# Nanobody mutations against a bacterial family 2 AP endonuclease

How does a binder cover nonpolar side chains that lie among charged ones? That is the problem at this site on a bacterial family 2 AP endonuclease. Its loops present methionine, leucine and phenylalanine alongside glutamate, lysine and arginine, so a nanobody must shield greasy surface while leaving each charge either water or a partner.

Target sequence: MPKFAANLSMMFNELPFLDRFAAAADAGFNAVEFLFPYDYPADLLAEKLRQHGLQQVLFNTAPGDVGAGEWGLAALPGRQQDARADIDRALSYALALDCPNVHVMAGVVPPGEDAQRYRDTFIDNLRYAADTYAKHGVKVMIEALSPQVKPNYLFSSQHQAAALQAEIDRANVFIQFDFFHAQLVDGNISGLIASLAGRYGHIQIASVPDRHEPDSGELDYGWLFERLDQQGYQGWIGCEYKPRGETRAGLAWVTPYL

Starting nanobody sequence: QVQLQESGGGLVQPGGSLRLSCAASGFTFSEYAMSWVRQAPGEGREWVSDIDGSGGFPFYADSVKGRFTIARDNVKNTLYLLMDSLKSDDTAVYYCARPKGVAFGDSISVLAHWGQGTQVTVSS

Predicted structure:
């Protein structure tokens, strides 16, 4: 039986962020994820989770100087101190929120830069993150992003993610398998579910190509959920999509699983 | 009071680049999705791009995909539009806008607060 988490960065966004916890719980979710907690004290977010009976299942390291085009620091040569400070800060939030998974964001490789140098930097910083997090039972997630969403991100395919995971060579590093990005880049989602079994630790979903409720578009999610169950996937599935309208009005697809 | 102030427009040749900025005040910026909308001379308003409150989920009109990049800086309370490979069809007044509540849609009908606009002119 698949387990669903509401992505509060996208779902219930008709409400201020701190009100979205109650809204997710009222809709029947027991788990949430979001991108960045860093605008809020960790104890405030922990209290929201406790007050509404929610489990935090994923969030990201800080994205860097977004105004300058950064989206993650871990791959950026010459930024090791900054990247590792973000990794350490994310761990403090993970412990406060009792969150088992942190996505350590890689970064953008500007055109003309040496992509291999960025890749080597990422591997070094991910080994640091993995070793630091393992002491506390926290898993590191790495996510391929489609170029349609984030041009020039370090890696975009599940095959690249798998190669990086193997090269990082740490037991607590897993792929964040976002079916939206994977369909835009790789395709053959059911084949990837089988071939990457045991290597992904978190899944995210949205309709393709429009990134709305997963009850439409080119992917048959009912069929894919059966494939995940057959593979014995025990992790969470993050609902990371843009509601067509009011979030709750679009939840018929998930209600049977809540 | 919600205030939105655009800047960075100007005259540029085809194939050129511009970066628009929108300074936001009077609300908790990181709580709201933000939008860019443009209006060409004699035309209606056309939605260009949205970004969610976190900055992680950009969406683009088909006419600008691959050429424009939306971003936000929640520390500086600033919305950006990086425009590359500009065409004469991109000539318009560009507005920064905030929705009343729901952030995401390719419909301008949900937008409640608007800036004054900044002129972008692409001509040879």

All structures and binding effects described here are computed, and none comes from an experiment. Residues are numbered sequentially along each chain, not by an antibody scheme. Mutations are always in the nanobody, whose binding loops are CDR1, CDR2 and CDR3. Each mutant is made from, and compared with, the best design so far, called the parent.

1. What follows from Ser30Tyr with Phe59His? Ser30 in CDR1 hydrogen-bonds to target Asp39, and Phe59 in CDR2 rests against target Met10, Arg211 and Lys242. Prediction: Binding is about the same, and the parent stays. Tyr30 lies against target Asp39 and Tyr40 without the hydrogen bond, while His59 only grazes Lys242. Packing gained at one position may offset packing lost at the other.

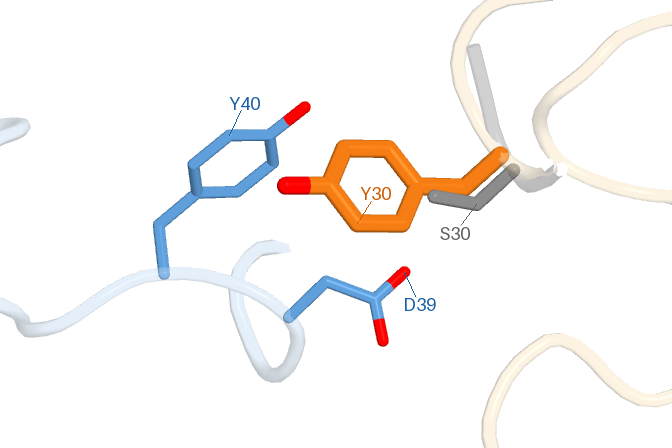
Ser30Tyr beside target Asp39 and Tyr40, with the old side chain in gray, the new one in orange and target residues in blue. Only one of the repeated predictions is pictured each time, with dashes for its possible hydrogen bonds; the text goes by what most predictions agree on, which may be fewer bonds.

2. How do Val102Gly and Phe104Ser fare together in CDR3? Val102 contacts target Glu14, and Phe104 covers target Met10, Asn13 and Lys242. Prediction: Little changes, so the parent is kept. Both new residues make only faint contact, but binder Asp106 gains a salt bridge to target Lys242, which may compensate.

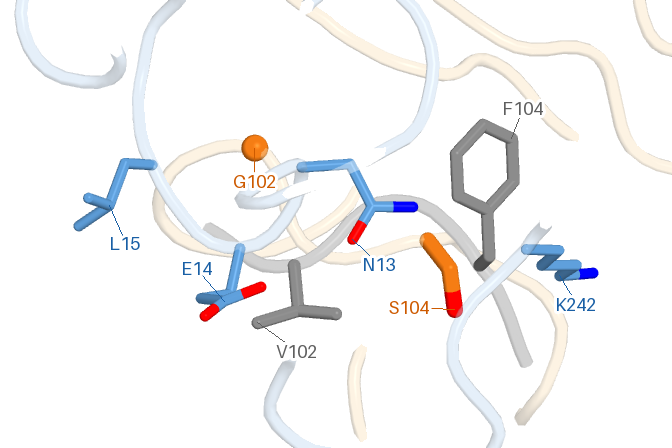
Val102Gly and Phe104Ser near target Asn13, Glu14, Leu15 and Lys242, with the old binder overlaid on the new pose.

3. What does Phe104Leu do alone, replacing the ring that meets target Met10, Asn13 and Lys242? Prediction: The mutant is level with the parent and is not carried forward. Leu104 settles against target Gly245 instead, suggesting that the ring's particular contacts are dispensable.

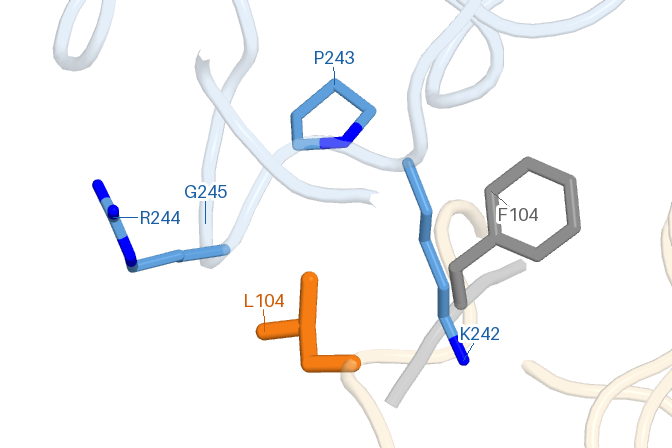
Phe104Leu near target Lys242, Pro243, Arg244 and Gly245, with the old binder overlaid on the new pose.

4. Phe57 in CDR2 sits among target Met10, Leu35, Arg211 and Glu240. What is the effect of Phe57Lys? Prediction: Modelled binding is far weaker, and the parent stays. The mutant cannot be placed reliably on the target. Although lysine could in principle pair with Glu240, burying a charge beside Met10, Leu35 and the positive Arg211 is probably costly.

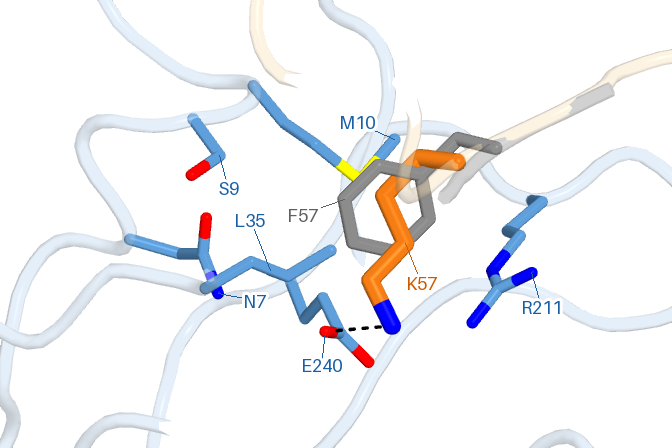
Phe57Lys with target Met10, Leu35, Arg211 and Glu240.

5. Gly105 in CDR3 just brushes target Lys242. What happens with Gly105Arg? Prediction: The mutation is expected to help, and this mutant becomes the parent. Arg105 lightly touches target Asn13, Glu14 and Glu246, and binder Asp106 forms a salt bridge with target Lys242, though binder Glu31 and Ser54 lose some contacts. A positive charge near two glutamates may be favorable, and replacing glycine may also steady the loop.

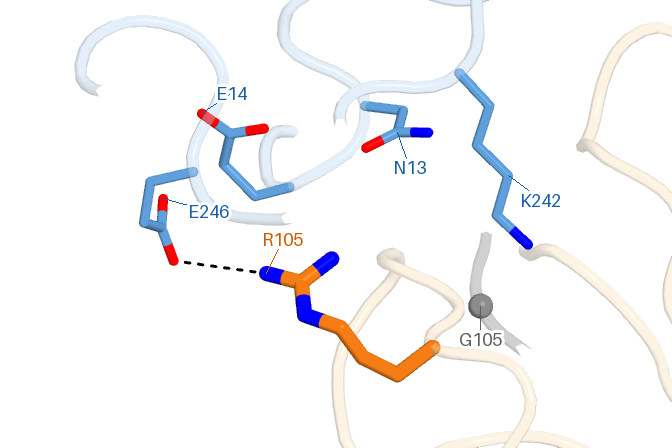
Gly105Arg among target Asn13, Glu14, Lys242 and Glu246.

6. What about Gly56Tyr, at a CDR2 position that skims target Leu35 and Trp71? Prediction: This is a predicted loss, so Gly56 stays. Tyr56 packs against target Leu35, Phe36 and Trp71, but in the binder's framework Arg19 loses its hydrogen bond to the target Gly67 backbone and Asp73 leaves target Val66. The ring may win its local contacts by nudging the nanobody out of position.

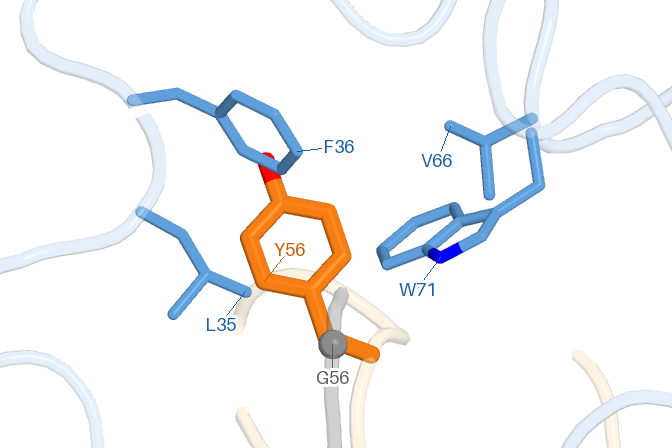
Gly56Tyr with target Leu35, Phe36, Val66 and Trp71.

7. In this parent, Phe57 contacts target Ser9, Met10, Leu35, Arg211 and Glu240. How does Phe57Trp compare? Prediction: It is expected to hurt badly and is dropped. No dependable bound structure emerges. The double ring may be too large for the space phenylalanine occupies.

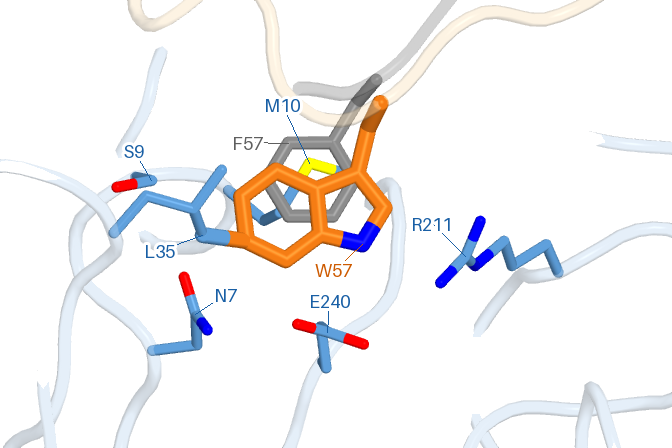
Phe57Trp with target Ser9, Met10, Leu35, Arg211 and Glu240.

8. Asp52 in CDR2 makes only glancing contact with target Ser9. What does Asp52Asn do? Prediction: The predicted loss is large, and the parent is retained. The mutant's placement is uncertain, and the old contact does not explain so great an effect. Since asparagine keeps the size but removes the charge, the carboxylate may matter for loop shape or electrostatics.

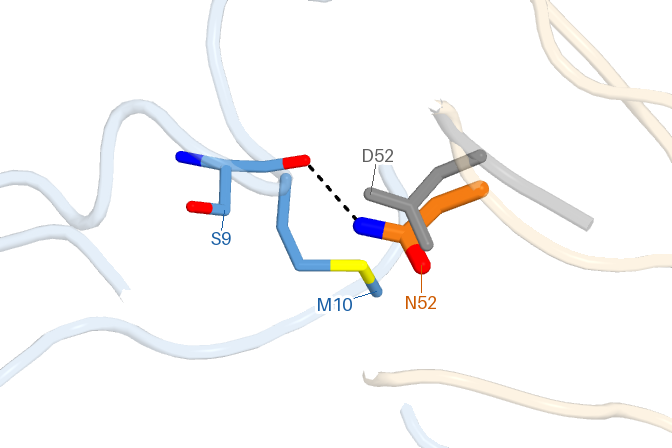
Asp52Asn beside target Ser9 and Met10.

9. What results from Ser30Tyr with Asp52Ser, where the old residues lightly touch target Asp39 and Ser9, respectively? Prediction: Computed binding is much weaker, and neither mutation is kept. Again there is no trustworthy pose. The effects cannot be separated here, but suspicion falls on losing Asp52, because Tyr30 is tolerated in mutant 1 and Asp52Asn is damaging alone.

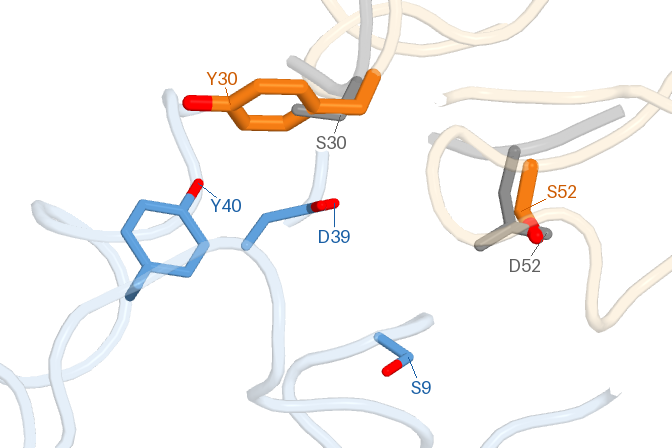
Ser30Tyr and Asp52Ser with target Ser9, Asp39 and Tyr40.

10. Val102 in CDR3 now lies against target Glu14 and Leu15. What is expected of Val102Arg? Prediction: A large predicted gain makes this mutant the parent. Arg102 keeps both contacts and reaches target Pro16, while binder Asp52 comes against target Met10. The longer side chain probably covers this target loop better. Its charge may also suit Glu14, although no salt bridge appears.

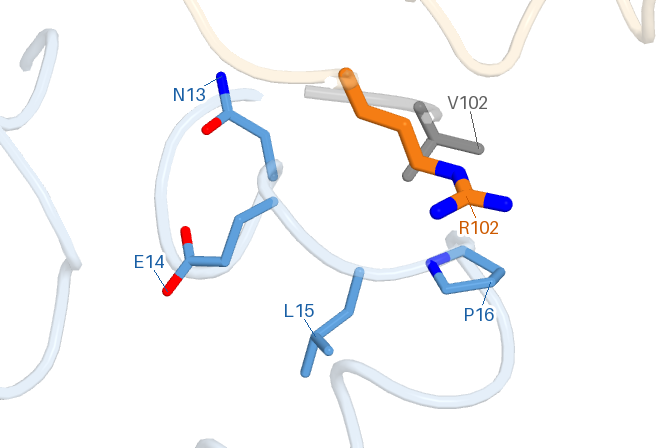
Val102Arg alongside target Asn13, Glu14, Leu15 and Pro16.

11. How do Phe104Trp and Arg105Tyr act together? Phe104 leans on target Lys242, while Arg105 contacts target Gly245 and forms a salt bridge with Glu246. Prediction: There is no appreciable change, and the parent stands. Trp104 touches target Met10 and Lys242, and Tyr105 keeps the Gly245 contact without the salt bridge. Binder Asp52 and Phe59 lose their packing against Met10, so contacts seem to be traded rather than added.

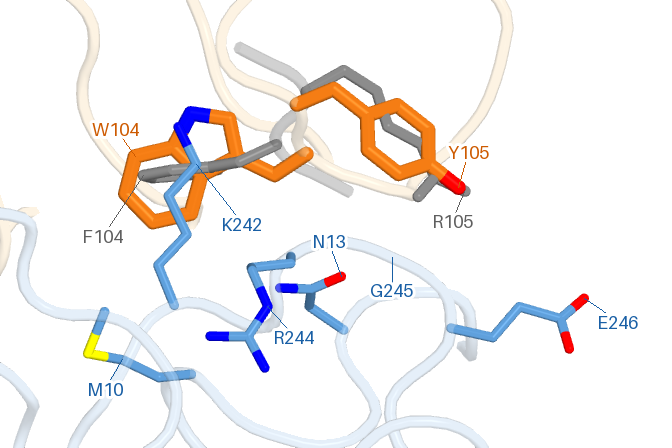
Phe104Trp and Arg105Tyr with target Met10, Lys242, Gly245 and Glu246.

12. With Arg102 now present, what does Phe57Trp do? Phe57 still meets target Met10, Leu35, Arg211 and Glu240. Prediction: Binding is again predicted to be far weaker, so Phe57 stays. Trp57 touches the same residues, so the contacts alone do not explain the loss. A strained fit is plausible.

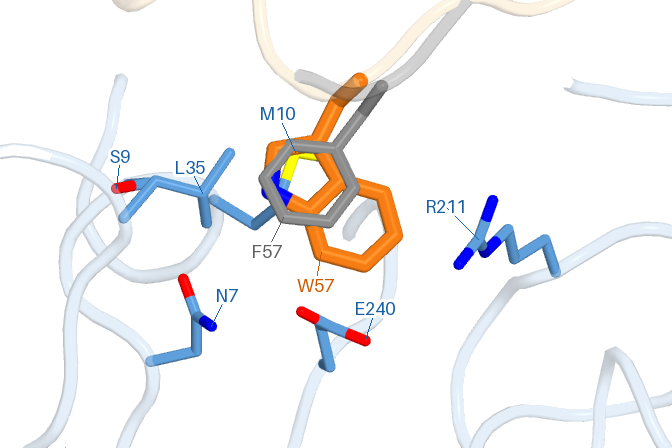
Phe57Trp among target Met10, Leu35, Arg211 and Glu240.

13. Ser54 in CDR2 sits just within reach of target Ser9, Leu35 and Phe36. How does Ser54Gln fare? Prediction: It is expected to hurt and is set aside. Gln54 hydrogen-bonds to Ser9 and the Phe36 backbone and packs against Phe36, yet binder Asp52 loses its contact with target Met10. The new bonds may not repay the cost of taking a flexible amide out of water and fixing it in place.

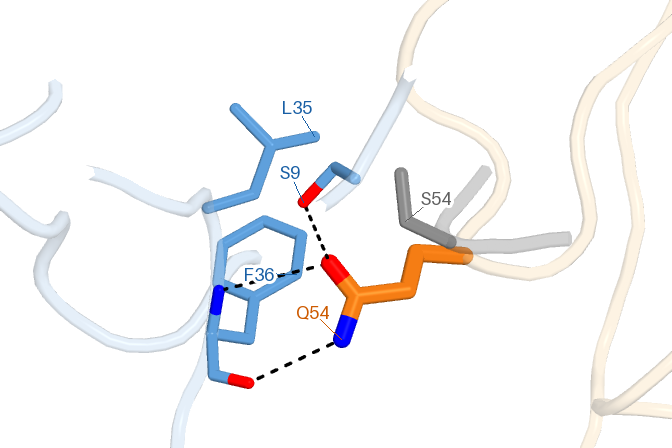
Ser54Gln beside target Ser9, Leu35 and Phe36.

14. What comes of Phe104Ser with Asp106Glu? Both old CDR3 residues engage target Lys242, Phe104 by packing and Asp106 by a salt bridge. Prediction: Modelled binding is stronger, and both mutations enter the parent. Ser104 hydrogen-bonds to Lys242, while Glu106 keeps the salt bridge and adds a hydrogen bond to target His212. Binder Glu31 also gains one to target Tyr40. Glutamate's extra reach may complete a polar network, but neither mutation is tested alone.

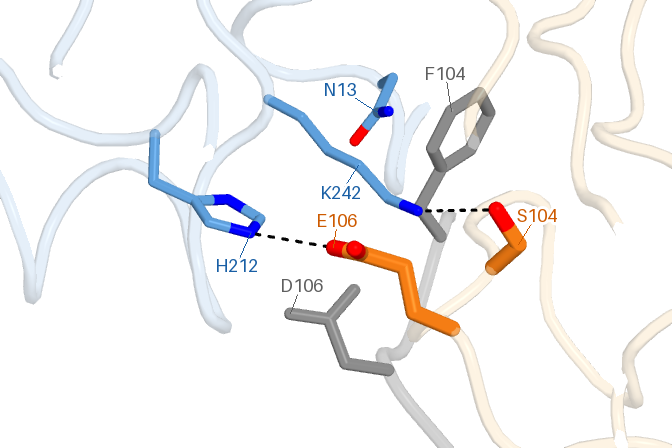
Phe104Ser and Asp106Glu with target Asn13, His212 and Lys242.

15. Arg105 rests on target Gly245 in this parent. What is the effect of Arg105Trp? Prediction: A predicted loss leaves arginine in place. Trp105 contacts both target Arg244 and Gly245, but gives up a positive charge near target Glu246. Charge may be only part of the reason, since tyrosine is tolerated here alongside Phe104Trp; tryptophan's bulk may also count.

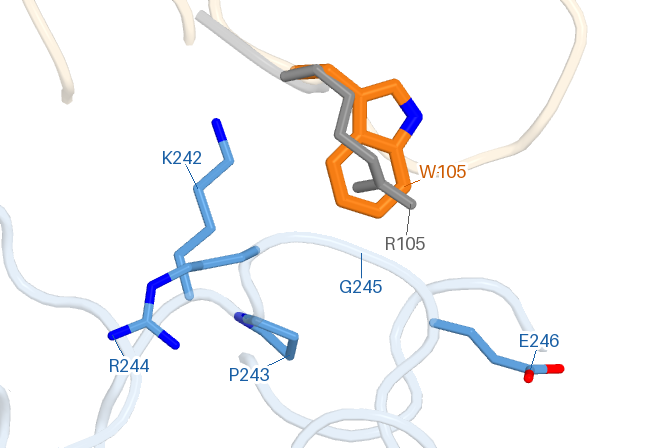
Arg105Trp near target Lys242, Arg244, Gly245 and Glu246.

16. Target Lys242 forms a salt bridge with Asp50 in CDR2 and a hydrogen bond with Ser104 in CDR3. What do Asp50Glu and Ser104Asp do together? Prediction: The pair is expected to hurt, and the parent stays. Both new residues form salt bridges to Lys242. With binder Glu106 already there, the acids may repel one another, or the longer Glu50 may fit poorly.

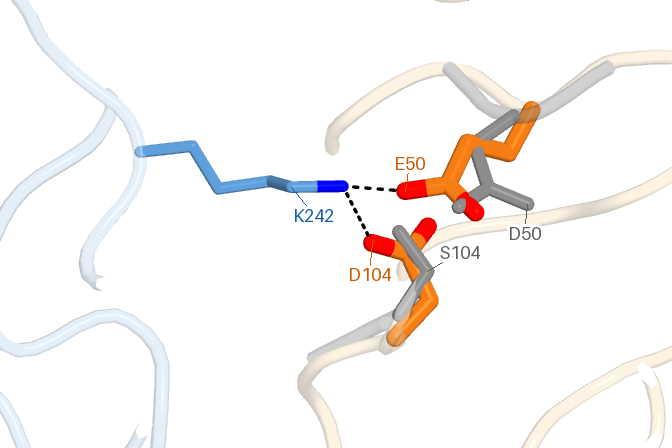
Asp50Glu and Ser104Asp around target Lys242.

17. What happens with Phe57Val, replacing the ring held among target Met10, Leu35, Arg211 and Glu240? Prediction: Computed binding is roughly unchanged, and the parent is kept. Val57 retains all these partners except Leu35. Elsewhere, binder Asp52 trades its target Met10 contact for a salt bridge to target Arg20, and binder Glu31 loses hydrogen bonds. A smaller nonpolar residue apparently fits, with some resettling of the interface.

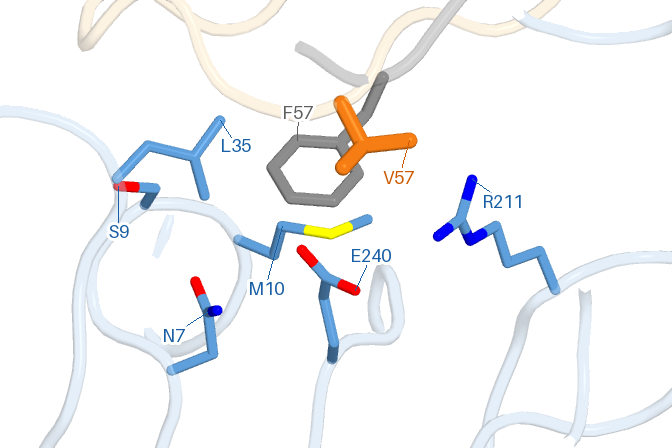
Phe57Val with target Met10, Leu35, Arg211 and Glu240.

The best design overall is mutant 14, which carries Val102Arg, Phe104Ser, Gly105Arg and Asp106Glu, all in CDR3. Its predicted binding is far stronger than that of the start, and its interface is modelled with confidence.

Final nanobody sequence: QVQLQESGGGLVQPGGSLRLSCAASGFTFSEYAMSWVRQAPGEGREWVSDIDGSGGFPFYADSVKGRFTIARDNVKNTLYLLMDSLKSDDTAVYYCARPKGRASRESISVLAHWGQGTQVTVSS

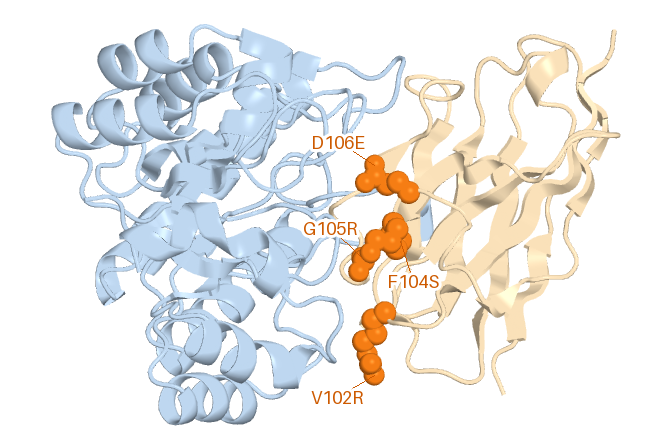
The final complex, with the target in pale blue, the nanobody in pale orange and side chains that differ from the start as orange spheres.

The predictions favor a CDR2 that packs against the target's nonpolar side chains, with Phe57 on target Met10 and Leu35, Pro58 on Val149 and Phe59 on Met10. Binder position 57 suits a nonpolar residue no larger than phenylalanine, and position 52 favors aspartate despite its modest contacts. Further support in the modelled complex comes from binder Glu31, hydrogen-bonded to target Phe17 and Tyr40, and framework Arg19 and Tyr80 at target Gly67, though these positions are not varied.

In CDR3, the predictions favor arginine at 102 along target Glu14 to Pro16, arginine at 105 near target Gly245 and Glu246, and the Ser104 and Glu106 pair, which joins binder Asp50 around target Lys242. They disfavor lysine or tryptophan at binder position 57, removal of Asp52, glutamine at 54, tyrosine at 56, tryptophan at 105, and Glu50 combined with Asp104. Several of these add local contacts yet weaken predicted binding, so each new contact has to be weighed against what it disturbs.